Our target was a Hint domain-containing protein from Chitinibacteraceae; the Hint fold takes its name from Hedgehog proteins and inteins. The binder was a small helical protein of 86 residues. Every structure and every effect on binding described here came from a structure prediction model judging the interface, and nothing was measured in the laboratory.

The target sequence: MQTHSQDKIENLARSISNGGLVAGTQVWTDQGLKPIEAIEVGDMVLSKPENGDGGQQYKRVVKTFVHEAKEILELRVKVGEKTKVIYPTANHPFWVVEEKEEWRELANGELVSSSTFTEIGWLPADELIRYKHHVQLSDGSLAMVSAILPVYCTKEQGVGFIPLLQDPNRHDYGNLTDFNRGRKFIPGEYDPTEDDWDDDDPYLKVRVYNFEVEDFHTYFVDCGVWVHM

The starting binder: MIITYKELLRELGDIIKEIEKMKDKKFRKELMYLADKLGELIQNYDDPEKVKEVFKKLAEKGSKGNEFIKKKYEEYGKDGKKKLVN

Predicted structure:
């Protein structure tokens, strides 16, 4: 039987070839946050060893990648009371931790709970499970995956539609994000009025970015989410 | 056996993953909305004001479903046997 570390490495091999994140994704560097599309060979990015062991340090970018016409997801994570969003390709890997809570009855009849945290390791974005999986943040905390949503085409190239699930007064509709402008939210409700030709390929495709980090092969994005190359 | 709210939420997560695979877009959308509201209830079970807000949203959704049924009923009356309309 393979070890957990070997299983994690094998999953990464499947994802490295063409995964990525949209323009405007902020990468943690020694010079502060830098948009992923501006990352260059020689930049020093915050990183952590890909096997999960060891501390954070800045490591050198050794190669950059650009992939055209890739489908993306809206990944929502809960940080405290706030929702943060990331736009990965389906195969982009995240370090996953799962919490399991158990209740026990004490001798006096009181119920107490305890939690066990299991590091699952690297999973691609489309294998994340809402409410069950947590991603690791740069401050060592965990953020629950609160949604994994497809991004649909609109009539405007580079502008994606994401249905609202949280507000019944708006759930007949959704919101737009302009990926031509680095993930710019477009205020207001959007009513998808078309057409549907339907189902054949309704998903938005955009340019995505990735890069290789020396030795560690990992980096941190946006609110500090730990990802693999 | 005692099922915690976090464990119930994890079970809901697995159910949502299965709902996402459904091909019937309308039914999938309705189930996803209900699953989303159930998730809000589970996460906020001990906050009466948040629970009340979720039930208010569910009631509004049910009202829209009633309007859909009313429209279908009226269409049937116009195109079918007028006994039901009179």
């Amino acid at each position: 039987m393979q070890t957990h570390s070997q299983d994690k490495i094998e999953n990464l091999a499947r994802s490295i070839s063409n995964g990525g994140l949209v323009a405007g994704t902020q990468v943690w560097t020694d010079q502060g946050l830098k948009p992923i599309e501006a990352i260059e060979v020689g930049d020093m990015v915050l990183s952590k060893p890909e096997n999960g062991d060891g501390g954070q340090q800045y490591k050198r970018v050794v190669k950059t990648f650009v992939h055209e016409a890739k489908e993306i997801l809206e990944l929502r994570v809960k940080v405290g009371e706030k929702t943060k969003v990331i736009y990965p390709t389906a195969n982009h890997p995240f370090w996953v931790v799962e919490e399991k809570e158990e209740w026990r009855e004490l001798a006096n009849g009181e119920l107490v709970s305890s939690s066990t945290f299991t590091e699952i390791g690297w999973l691609p974005a489309d294998e994340l499970i809402r409410y069950k999986h947590h991603v690791q943040l740069s401050d060592g905390s965990l953020a629950m995956v609160s949604a994994i949503l497809p991004v649909y085409c609109t009539k405007e190239q580079g502008v994606g539609f994401i249905p609202l699930l949280q507000d019944p007064n708006r759930h007949d509709y959704g919101n737009l994000t302009d990926f031509n402008r680095g993930r710019k939210f477009i205020p207001g409700e959007y009513d998808p009025t078309e057409d549907d030709w339907d189902d054949d390929d309704p998903y938005l495709k955009v340019r995505v970015y990735n890069f290789e980090v020396e030795d560690f092969h990992t980096y941190f994005v946006d609110c500090g989410v730990w990802v693999h190359m | 056996m005692i099922i915690t709210y976090k464990e119930l939420l994890r079970e809901l997560g697995d159910i949502i993953k299965e709902i996402e695979k459904m091909k019937d877009k309308k039914f999938r959308k309705e189930l996803m909305y209900l699953a989303d509201k159930l998730g809000e209830l589970i996460q906020n079970y001990d906050d009466p004001e948040k629970v009340k807000e979720v039930f208010k949203k569910l009631a509004e959704k049910g009202s829209k479903g009633n309007e859909f049924i009313k429209k279908k009923y009226e269409e049937y009356g116009k195109d079918g046997k007028k006994k039901l309309v009179n």

In the starting model, the binder's first helix did most of the work. Leu9 and Leu12 lay against the target's Tyr131, and Ile16 reached both Tyr131 and Arg130. Around them sat a ring of charge: the binder's Lys6 paired with the target's Glu99, Arg10 with Glu98, and Asp14 with Lys132. Lys17 made hydrogen bonds to the backbone of the target's Asp126 and Leu128.

Just before that helix, Ile2 and Thr4 on a short strand covered the target's Trp103. On the far side, Tyr33 from the second helix and Lys57 from the third touched the target's Pro168, while Asp36 paired with Arg130. That was our first running best. Each variant was compared with the running best of its moment.

## Variant 1: positions 9 and 14

The first variant carried two swaps in helix 1: proline in place of Leu9, and tyrosine in place of Asp14. Leu9 had rested on the target's Tyr131, and Asp14 had held a salt bridge with Lys132.

The calculation strongly disfavored the pair, and the running best stayed as it was. The model no longer placed the binder reliably, so there were no new contacts to read. Proline tends to break a helix and tyrosine gave up the acid facing Lys132, so either swap could have contributed.

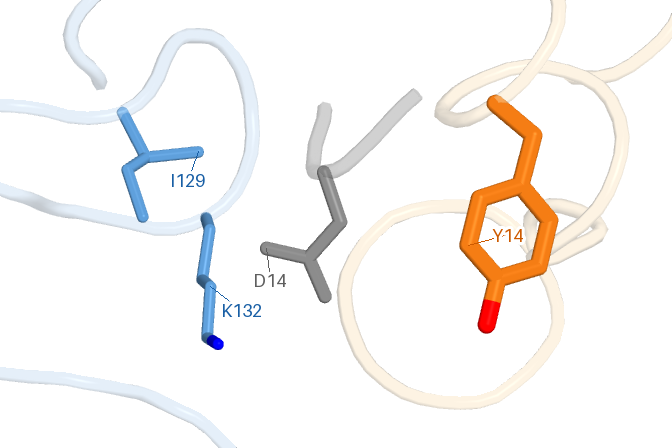
Tyrosine in place of the binder's Asp14, with the old side chain in gray, the new one in orange and the target's Ile129 and Lys132 in blue. The close-ups each come from a single predicted structure, whose polar contacts are dashed; the discussion ignores those that don't recur across predictions.

## Variant 2: position 13

Next came glutamate in place of Gly13, also in helix 1. With no side chain, Gly13 made only slight contact with the target's Ile129, Arg130 and Tyr131.

This variant was predicted to bind far worse, and it was set aside. Again the model gave no dependable placement. The likely problem was size: the helix ran close to the target here, and glutamate needed room that glycine did not.

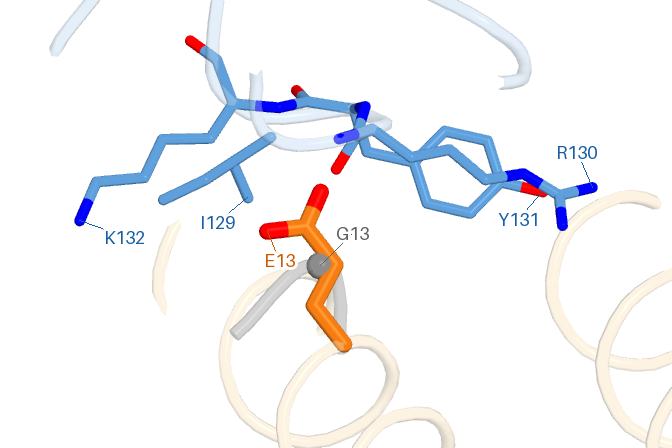
Glutamate in place of the binder's Gly13, near the target's Ile129, Arg130, Tyr131 and Lys132.

## Variant 3: positions 10 and 57

Two swaps again: aspartate in place of Arg10 in helix 1, and serine in place of Lys57 in helix 3. Arg10 had a mixed position, paired with the target's Glu98 but also lying along Lys132, a like charge. Lys57 had rested on Pro168.

The result was a large predicted loss, so both swaps were dropped. No trustworthy contacts came out of the model. Aspartate would have put a negative charge near Glu98, which may have hurt, but the two swaps were not separated.

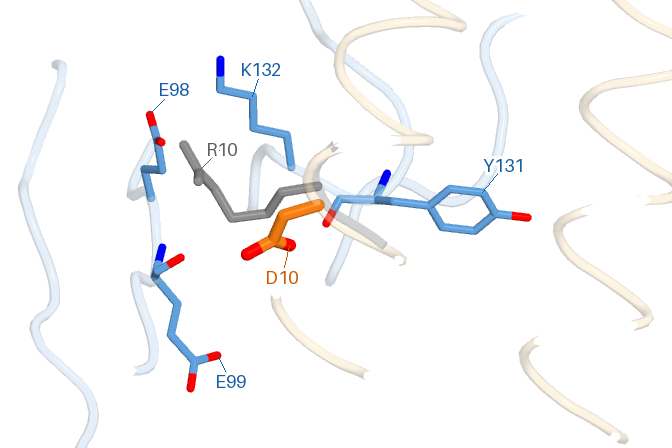
Aspartate in place of the binder's Arg10, with the target's Glu98, Glu99, Tyr131 and Lys132.

## Variant 4: position 20

Here arginine went in place of Glu20, toward the end of helix 1. Glu20 had only grazed the target's Ile148, with Arg130 close by.

Modelled binding became much weaker, and the running best did not change. The binder's position could not be read with confidence. Reversing the charge probably set arginine against the target's own Arg130.

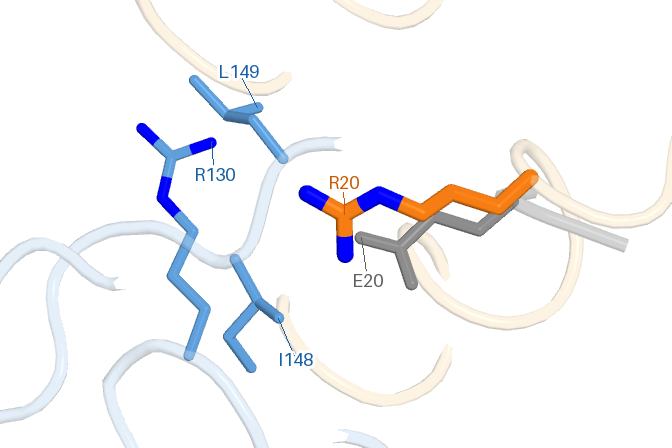
Arginine in place of the binder's Glu20, near the target's Arg130, Ile148 and Leu149.

## Variant 5: position 10

We returned to position 10, this time with methionine in place of Arg10. At stake were the salt bridge with the target's Glu98 and the uneasy closeness to Lys132.

This one was predicted to bind better, and methionine was carried forward. Met10 lay across the target's Glu99, Lys100 and Lys132. The binder shifted as a whole: Glu7 gained a hydrogen bond to Trp103 and contact with Glu101, while the salt bridge between Lys25 and the target's Asp199 was lost. A plausible reason is that methionine, being uncharged, could cover Lys132 without repelling it.

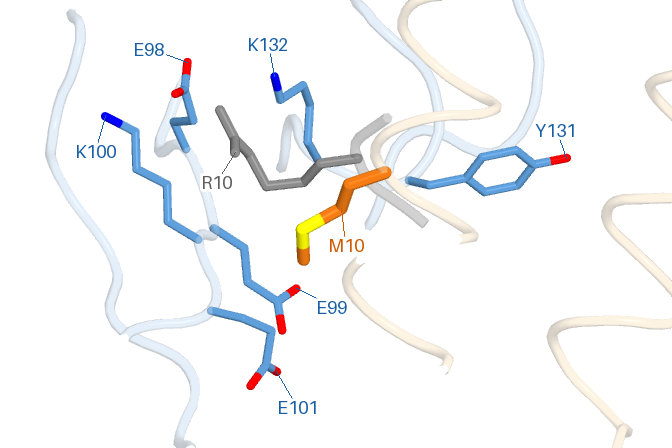
Methionine in place of the binder's Arg10, with the target's Glu98, Glu99, Lys100, Glu101, Tyr131 and Lys132.

## Variant 6: positions 9 and 33

With Met10 in place, this variant put valine in place of Leu9 and methionine in place of Tyr33. Leu9 still sat on the target's Tyr131. Tyr33, in helix 2, now touched Leu164.

The calculation came out heavily against the pair, and neither swap was kept. No firm pose emerged. Valine is smaller than leucine and methionine lacks tyrosine's ring, so both contacts may have been thinned, but the result cannot be divided between them.

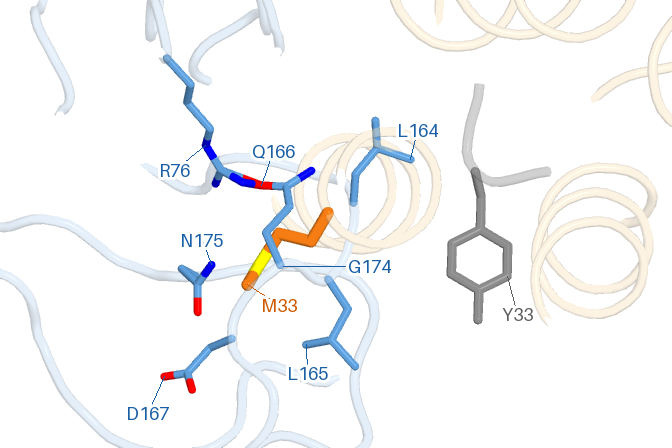
Methionine in place of the binder's Tyr33, with the target's Arg76, Leu164, Leu165, Gln166, Asp167, Gly174 and Asn175.

## Variant 7: positions 9 and 10

Two neighbors changed together: methionine in place of Leu9, and aspartate in place of Met10. The old pair covered the target's Tyr131 on one side and Glu99, Lys100 and Lys132 on the other.

A severe predicted loss followed, and the running best kept Leu9 and Met10. The model did not settle on a usable arrangement. Aspartate next to the target's Glu99 and Glu101 was a likely source of repulsion, though the swap at Leu9 may have mattered too.

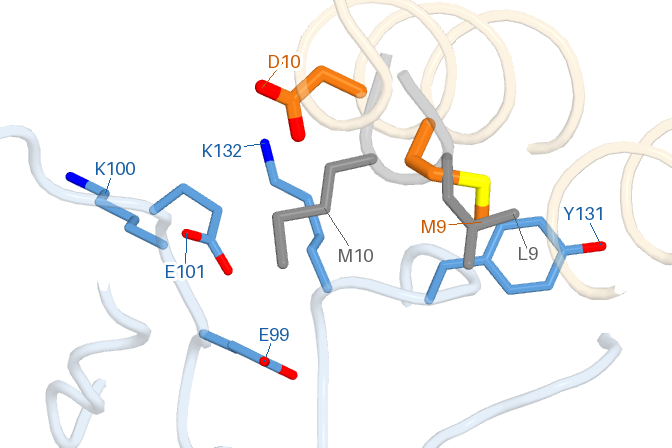
Methionine in place of the binder's Leu9 and aspartate in place of Met10, with the target's Glu99, Lys100, Glu101, Tyr131 and Lys132.

## Variant 8: positions 39 and 66

This variant placed isoleucine at Gly39, in helix 2, and tryptophan at Asn66, in a loop. Gly39 made slight contact with the target's Tyr131. Asn66 had no steady contact with the target.

The pair was predicted to weaken binding greatly, and it went no further. Contacts could not be assigned. Isoleucine may have been too bulky beside Tyr131, but the large tryptophan was introduced at the same time.

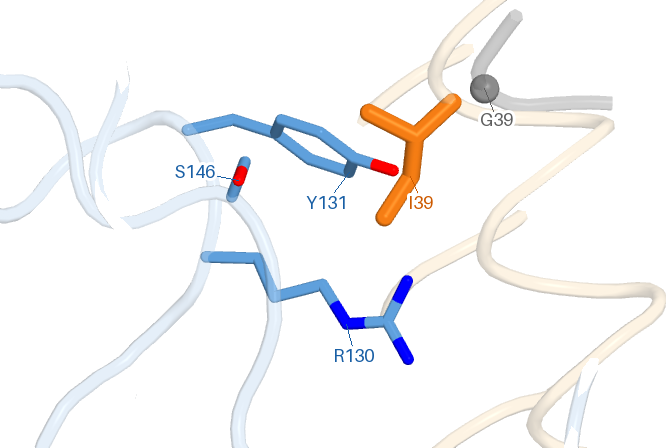
Isoleucine in place of the binder's Gly39, near the target's Arg130, Tyr131 and Ser146.

## Variant 9: position 39

The same glycine was then changed alone, with alanine in place of Gly39. The starting point was again that slight touch on the target's Tyr131.

The calculation rated the variant level with the running best, so the swap was not adopted. Ala39 did settle on Tyr131, and the binder shifted. Glu20 took up a salt bridge with the target's Arg130 as Asp36 gave one up, and Leu12 lost Tyr131. These gains and losses may simply have offset each other.

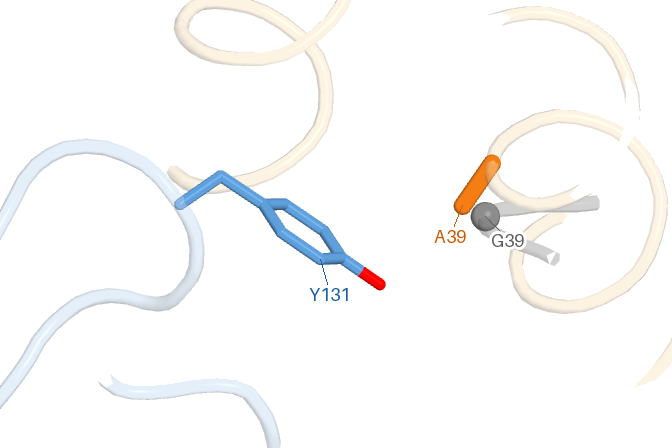
Alanine in place of the binder's Gly39, beside the target's Tyr131.

## Variant 10: positions 14 and 39

Alanine in place of Gly39 came back, now joined by valine in place of Asp14. Asp14 still held its salt bridge with the target's Lys132.

The modelled interaction got stronger, and both swaps entered the running best. Val14 rested on the target's Ile129, Ala39 on Tyr131, and Glu20 again paired with Arg130. Since alanine alone had made no difference, valine probably supplied most of the gain, perhaps by setting a nonpolar side chain against a nonpolar neighbor. The two may also have worked together.

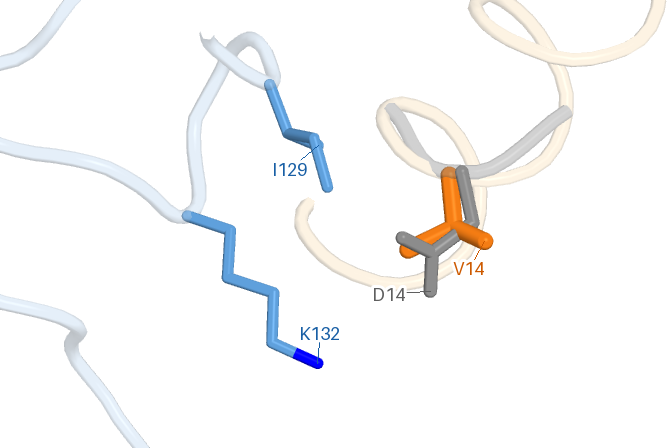
Valine in place of the binder's Asp14, with the target's Ile129 and Lys132.

## Variant 11: position 17

Asparagine now went in place of Lys17, in helix 1. The lysine side chain had made hydrogen bonds to the backbone of the target's Asp126 and Leu128.

Predicted binding dropped sharply, and Lys17 stayed. This time the pose was readable: Asn17 kept the bond to Leu128 but not the one to Asp126, and Ile2 lost its contact with Leu111. Asparagine is shorter and uncharged, which probably explains the missing reach.

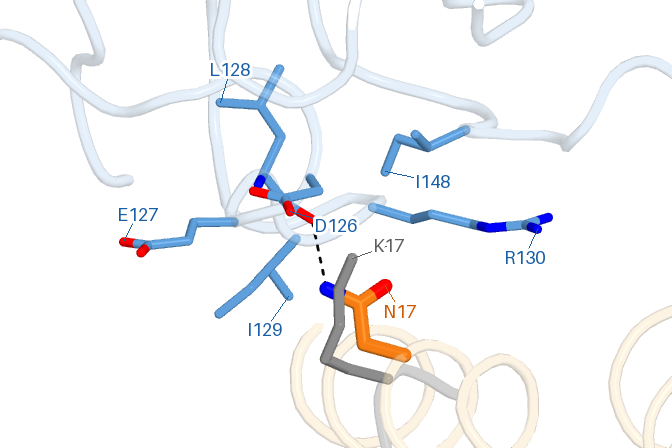
Asparagine in place of the binder's Lys17, with the target's Asp126, Glu127, Leu128, Ile129, Arg130 and Ile148.

## Variant 12: position 17

The same lysine was tested with arginine in its place, which kept the positive charge. The same two backbone hydrogen bonds were in play.

This variant also fell far behind the running best and was not kept. Arg17 lay against the target's Ile129, and both backbone bonds were gone. Thr4 gained a hydrogen bond to Glu101, but Tyr33 lost Pro168. Charge alone apparently did not suffice; the bulkier arginine may not have fitted where lysine did.

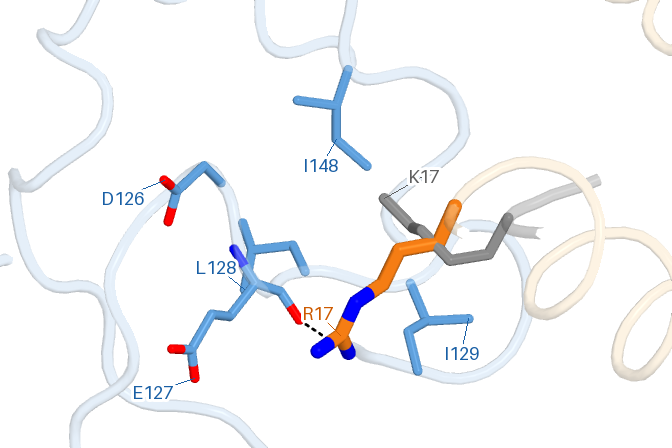
Arginine in place of the binder's Lys17, with the target's Asp126, Glu127, Leu128, Ile129 and Ile148.

## Variant 13: positions 14 and 57

Proline went in place of Val14 in helix 1, and glutamine in place of Lys57 in helix 3. Val14 had rested on the target's Ile129, while Lys57 now just brushed Gln166.

The calculation strongly disfavored this pair, and neither swap was carried on. Yet Pro14 still touched Ile129, and Gln57 gained Pro168 as Lys61 lost it. Those contacts do not account for so large a drop. Strain from proline within a helix is one possibility.

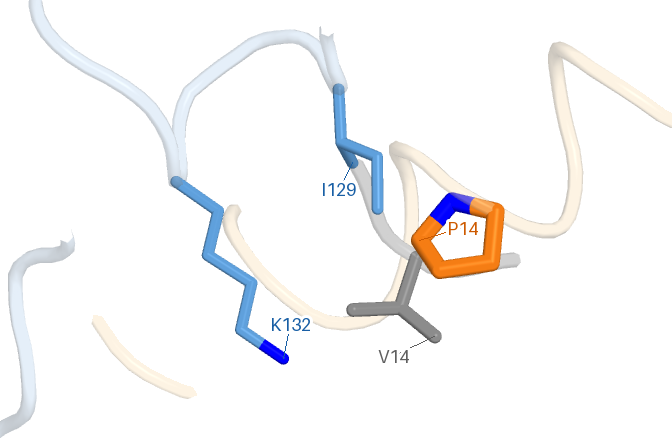
Proline in place of the binder's Val14, near the target's Ile129 and Lys132.

## Variant 14: position 9

Position 9 was now changed by itself, with tyrosine in place of Leu9. The leucine was still resting on the target's Tyr131.

A large predicted loss resulted, and Leu9 remained. The model offered no reliable pose. Tyrosine is larger than leucine and carries a polar group, so it may not have fitted the space leucine filled.

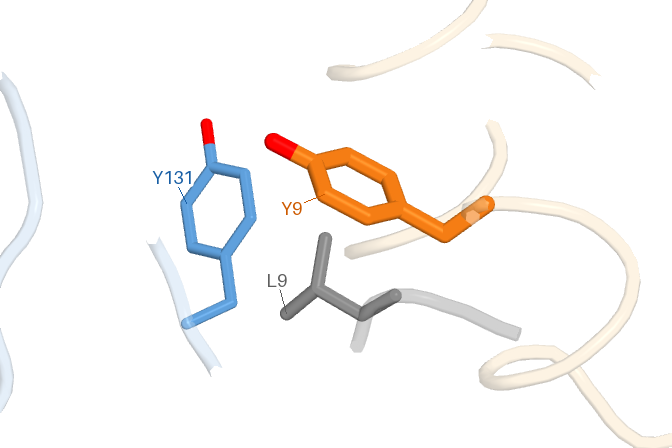
Tyrosine in place of the binder's Leu9, beside the target's Tyr131.

## Variant 15: position 45

This swap lay away from the interface: glycine in place of Tyr45, in the loop after helix 2. Tyr45 had no steady contact with the target.

The variant was predicted to bind better, and Gly45 joined the running best. Gly45 made no steady contact either. Elsewhere, Lys29 gained the target's Gln166, while Ile2 lost Leu111 and Lys61 lost Pro168. The contacts do not explain the gain.

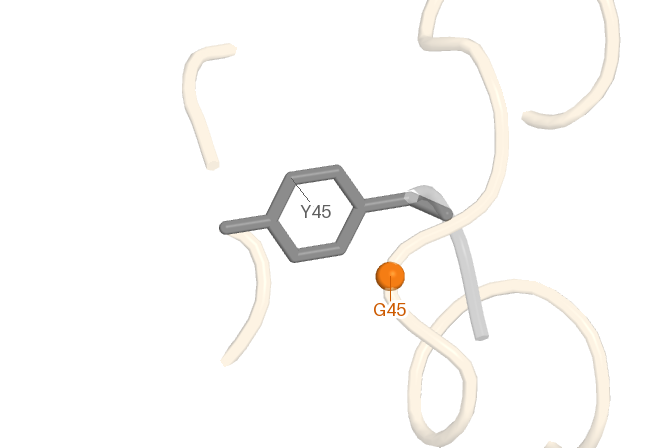
Glycine in place of the binder's Tyr45, with no target residue close enough to be drawn.

## Variant 16: position 17

Arginine in place of Lys17 was tried once more, now with Gly45 present. Lys17 held its backbone bonds to the target's Asp126 and Leu128 and also touched Ile129.

As before, the swap was predicted to weaken binding severely, and lysine was retained. This time even the placement was unreliable. The bulk of arginine remains the simplest explanation.

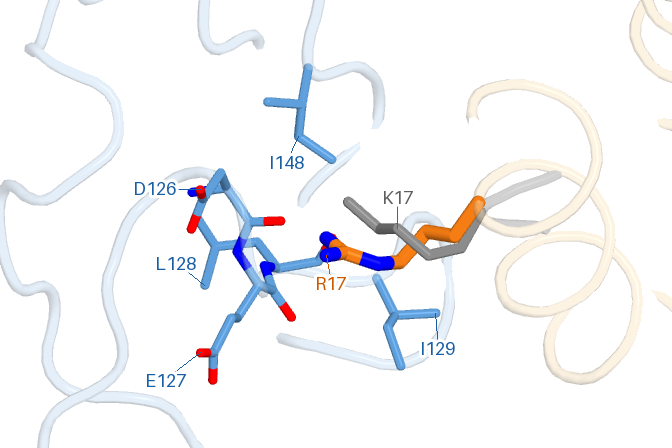
Arginine in place of the binder's Lys17 in the Gly45 background, with the target's Asp126, Glu127, Leu128, Ile129 and Ile148.

## Variant 17: position 39

Methionine went in place of Ala39, in helix 2. The small alanine had been resting on the target's Tyr131.

The modelled interaction became much weaker, and Ala39 stayed. No dependable contacts could be read. Methionine is much longer than alanine, and probably crowded Tyr131.

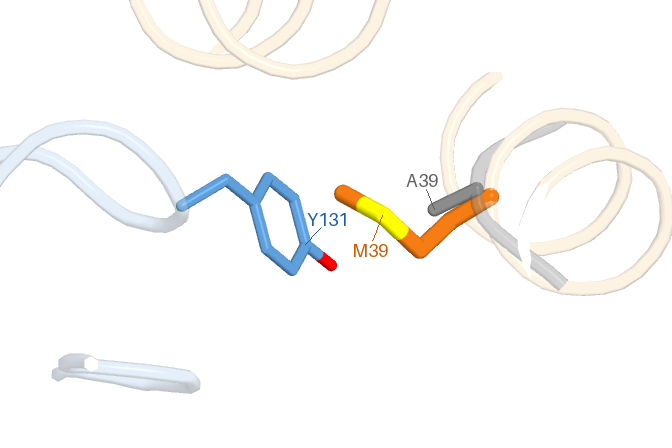
Methionine in place of the binder's Ala39, beside the target's Tyr131.

## Variant 18: position 44

Last came serine in place of Asn44, at the end of helix 2. Asn44 had no steady contact with the target.

Predicted binding was essentially unchanged, and the running best kept asparagine. Ser44 made no steady contact either, which fits a small polar-for-polar swap away from the interface.

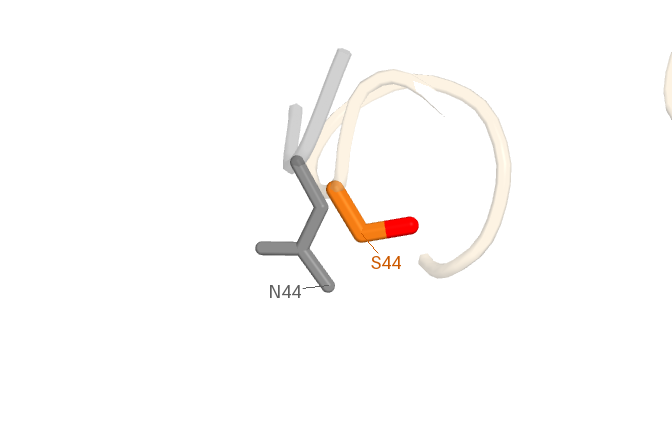
Serine in place of the binder's Asn44, with no target residue close enough to be drawn.

## Where the design ended

The overall best was therefore the variant with glycine at 45, which also carried Met10, Val14 and Ala39. It was predicted to bind far better than the starting design.

The final binder: MIITYKELLMELGVIIKEIEKMKDKKFRKELMYLADKLAELIQNGDDPEKVKEVFKKLAEKGSKGNEFIKKKYEEYGKDGKKKLVN

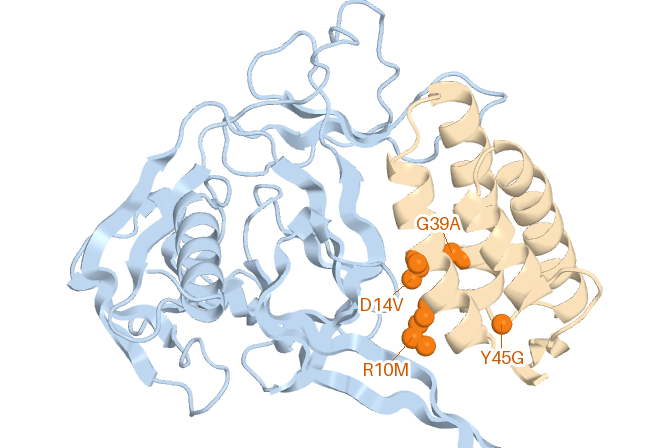
The whole final complex, with the target in pale blue, the binder in pale orange and the side chains that differ from the start as orange spheres.

## What this target wants from a binder

The predictions favor a helix laid along the target's Tyr131, with leucine at position 9 facing it. Tyrosine there lost heavily on its own; proline, valine and methionine lost in company with other swaps.

Position 17 wants lysine, whose side chain bonded to the backbone of Asp126 and Leu128. Neither asparagine nor arginine could stand in for it.

At position 10 the predictions favor methionine, long and uncharged, over arginine. Aspartate is best avoided among so many target acids, though it was only tested alongside other swaps. At position 14, valine beside Ile129 looks better than aspartate, with some doubt because it arrived with Ala39.

Where the helices run close to the target, side chains should stay small: glycine at 13, and alanine or glycine at 39. Methionine at 39 was costly.

Charge should answer charge. In the final model, Glu20 and Asp36 paired with the target's Arg130, Lys6 with Glu99, and Lys29 with Asp172. Of these, only Glu20 was tested, and reversing its charge was heavily disfavored.

At the edges, Ile2 and Thr4 covered Trp103, and Tyr33 lay against Leu165, Asp167 and Pro168. These look useful, but Tyr33 was changed only together with Leu9, and the other two never were. Finally, glycine at 45 was favored without touching the target, a reminder that contacts do not explain everything the calculation rewards.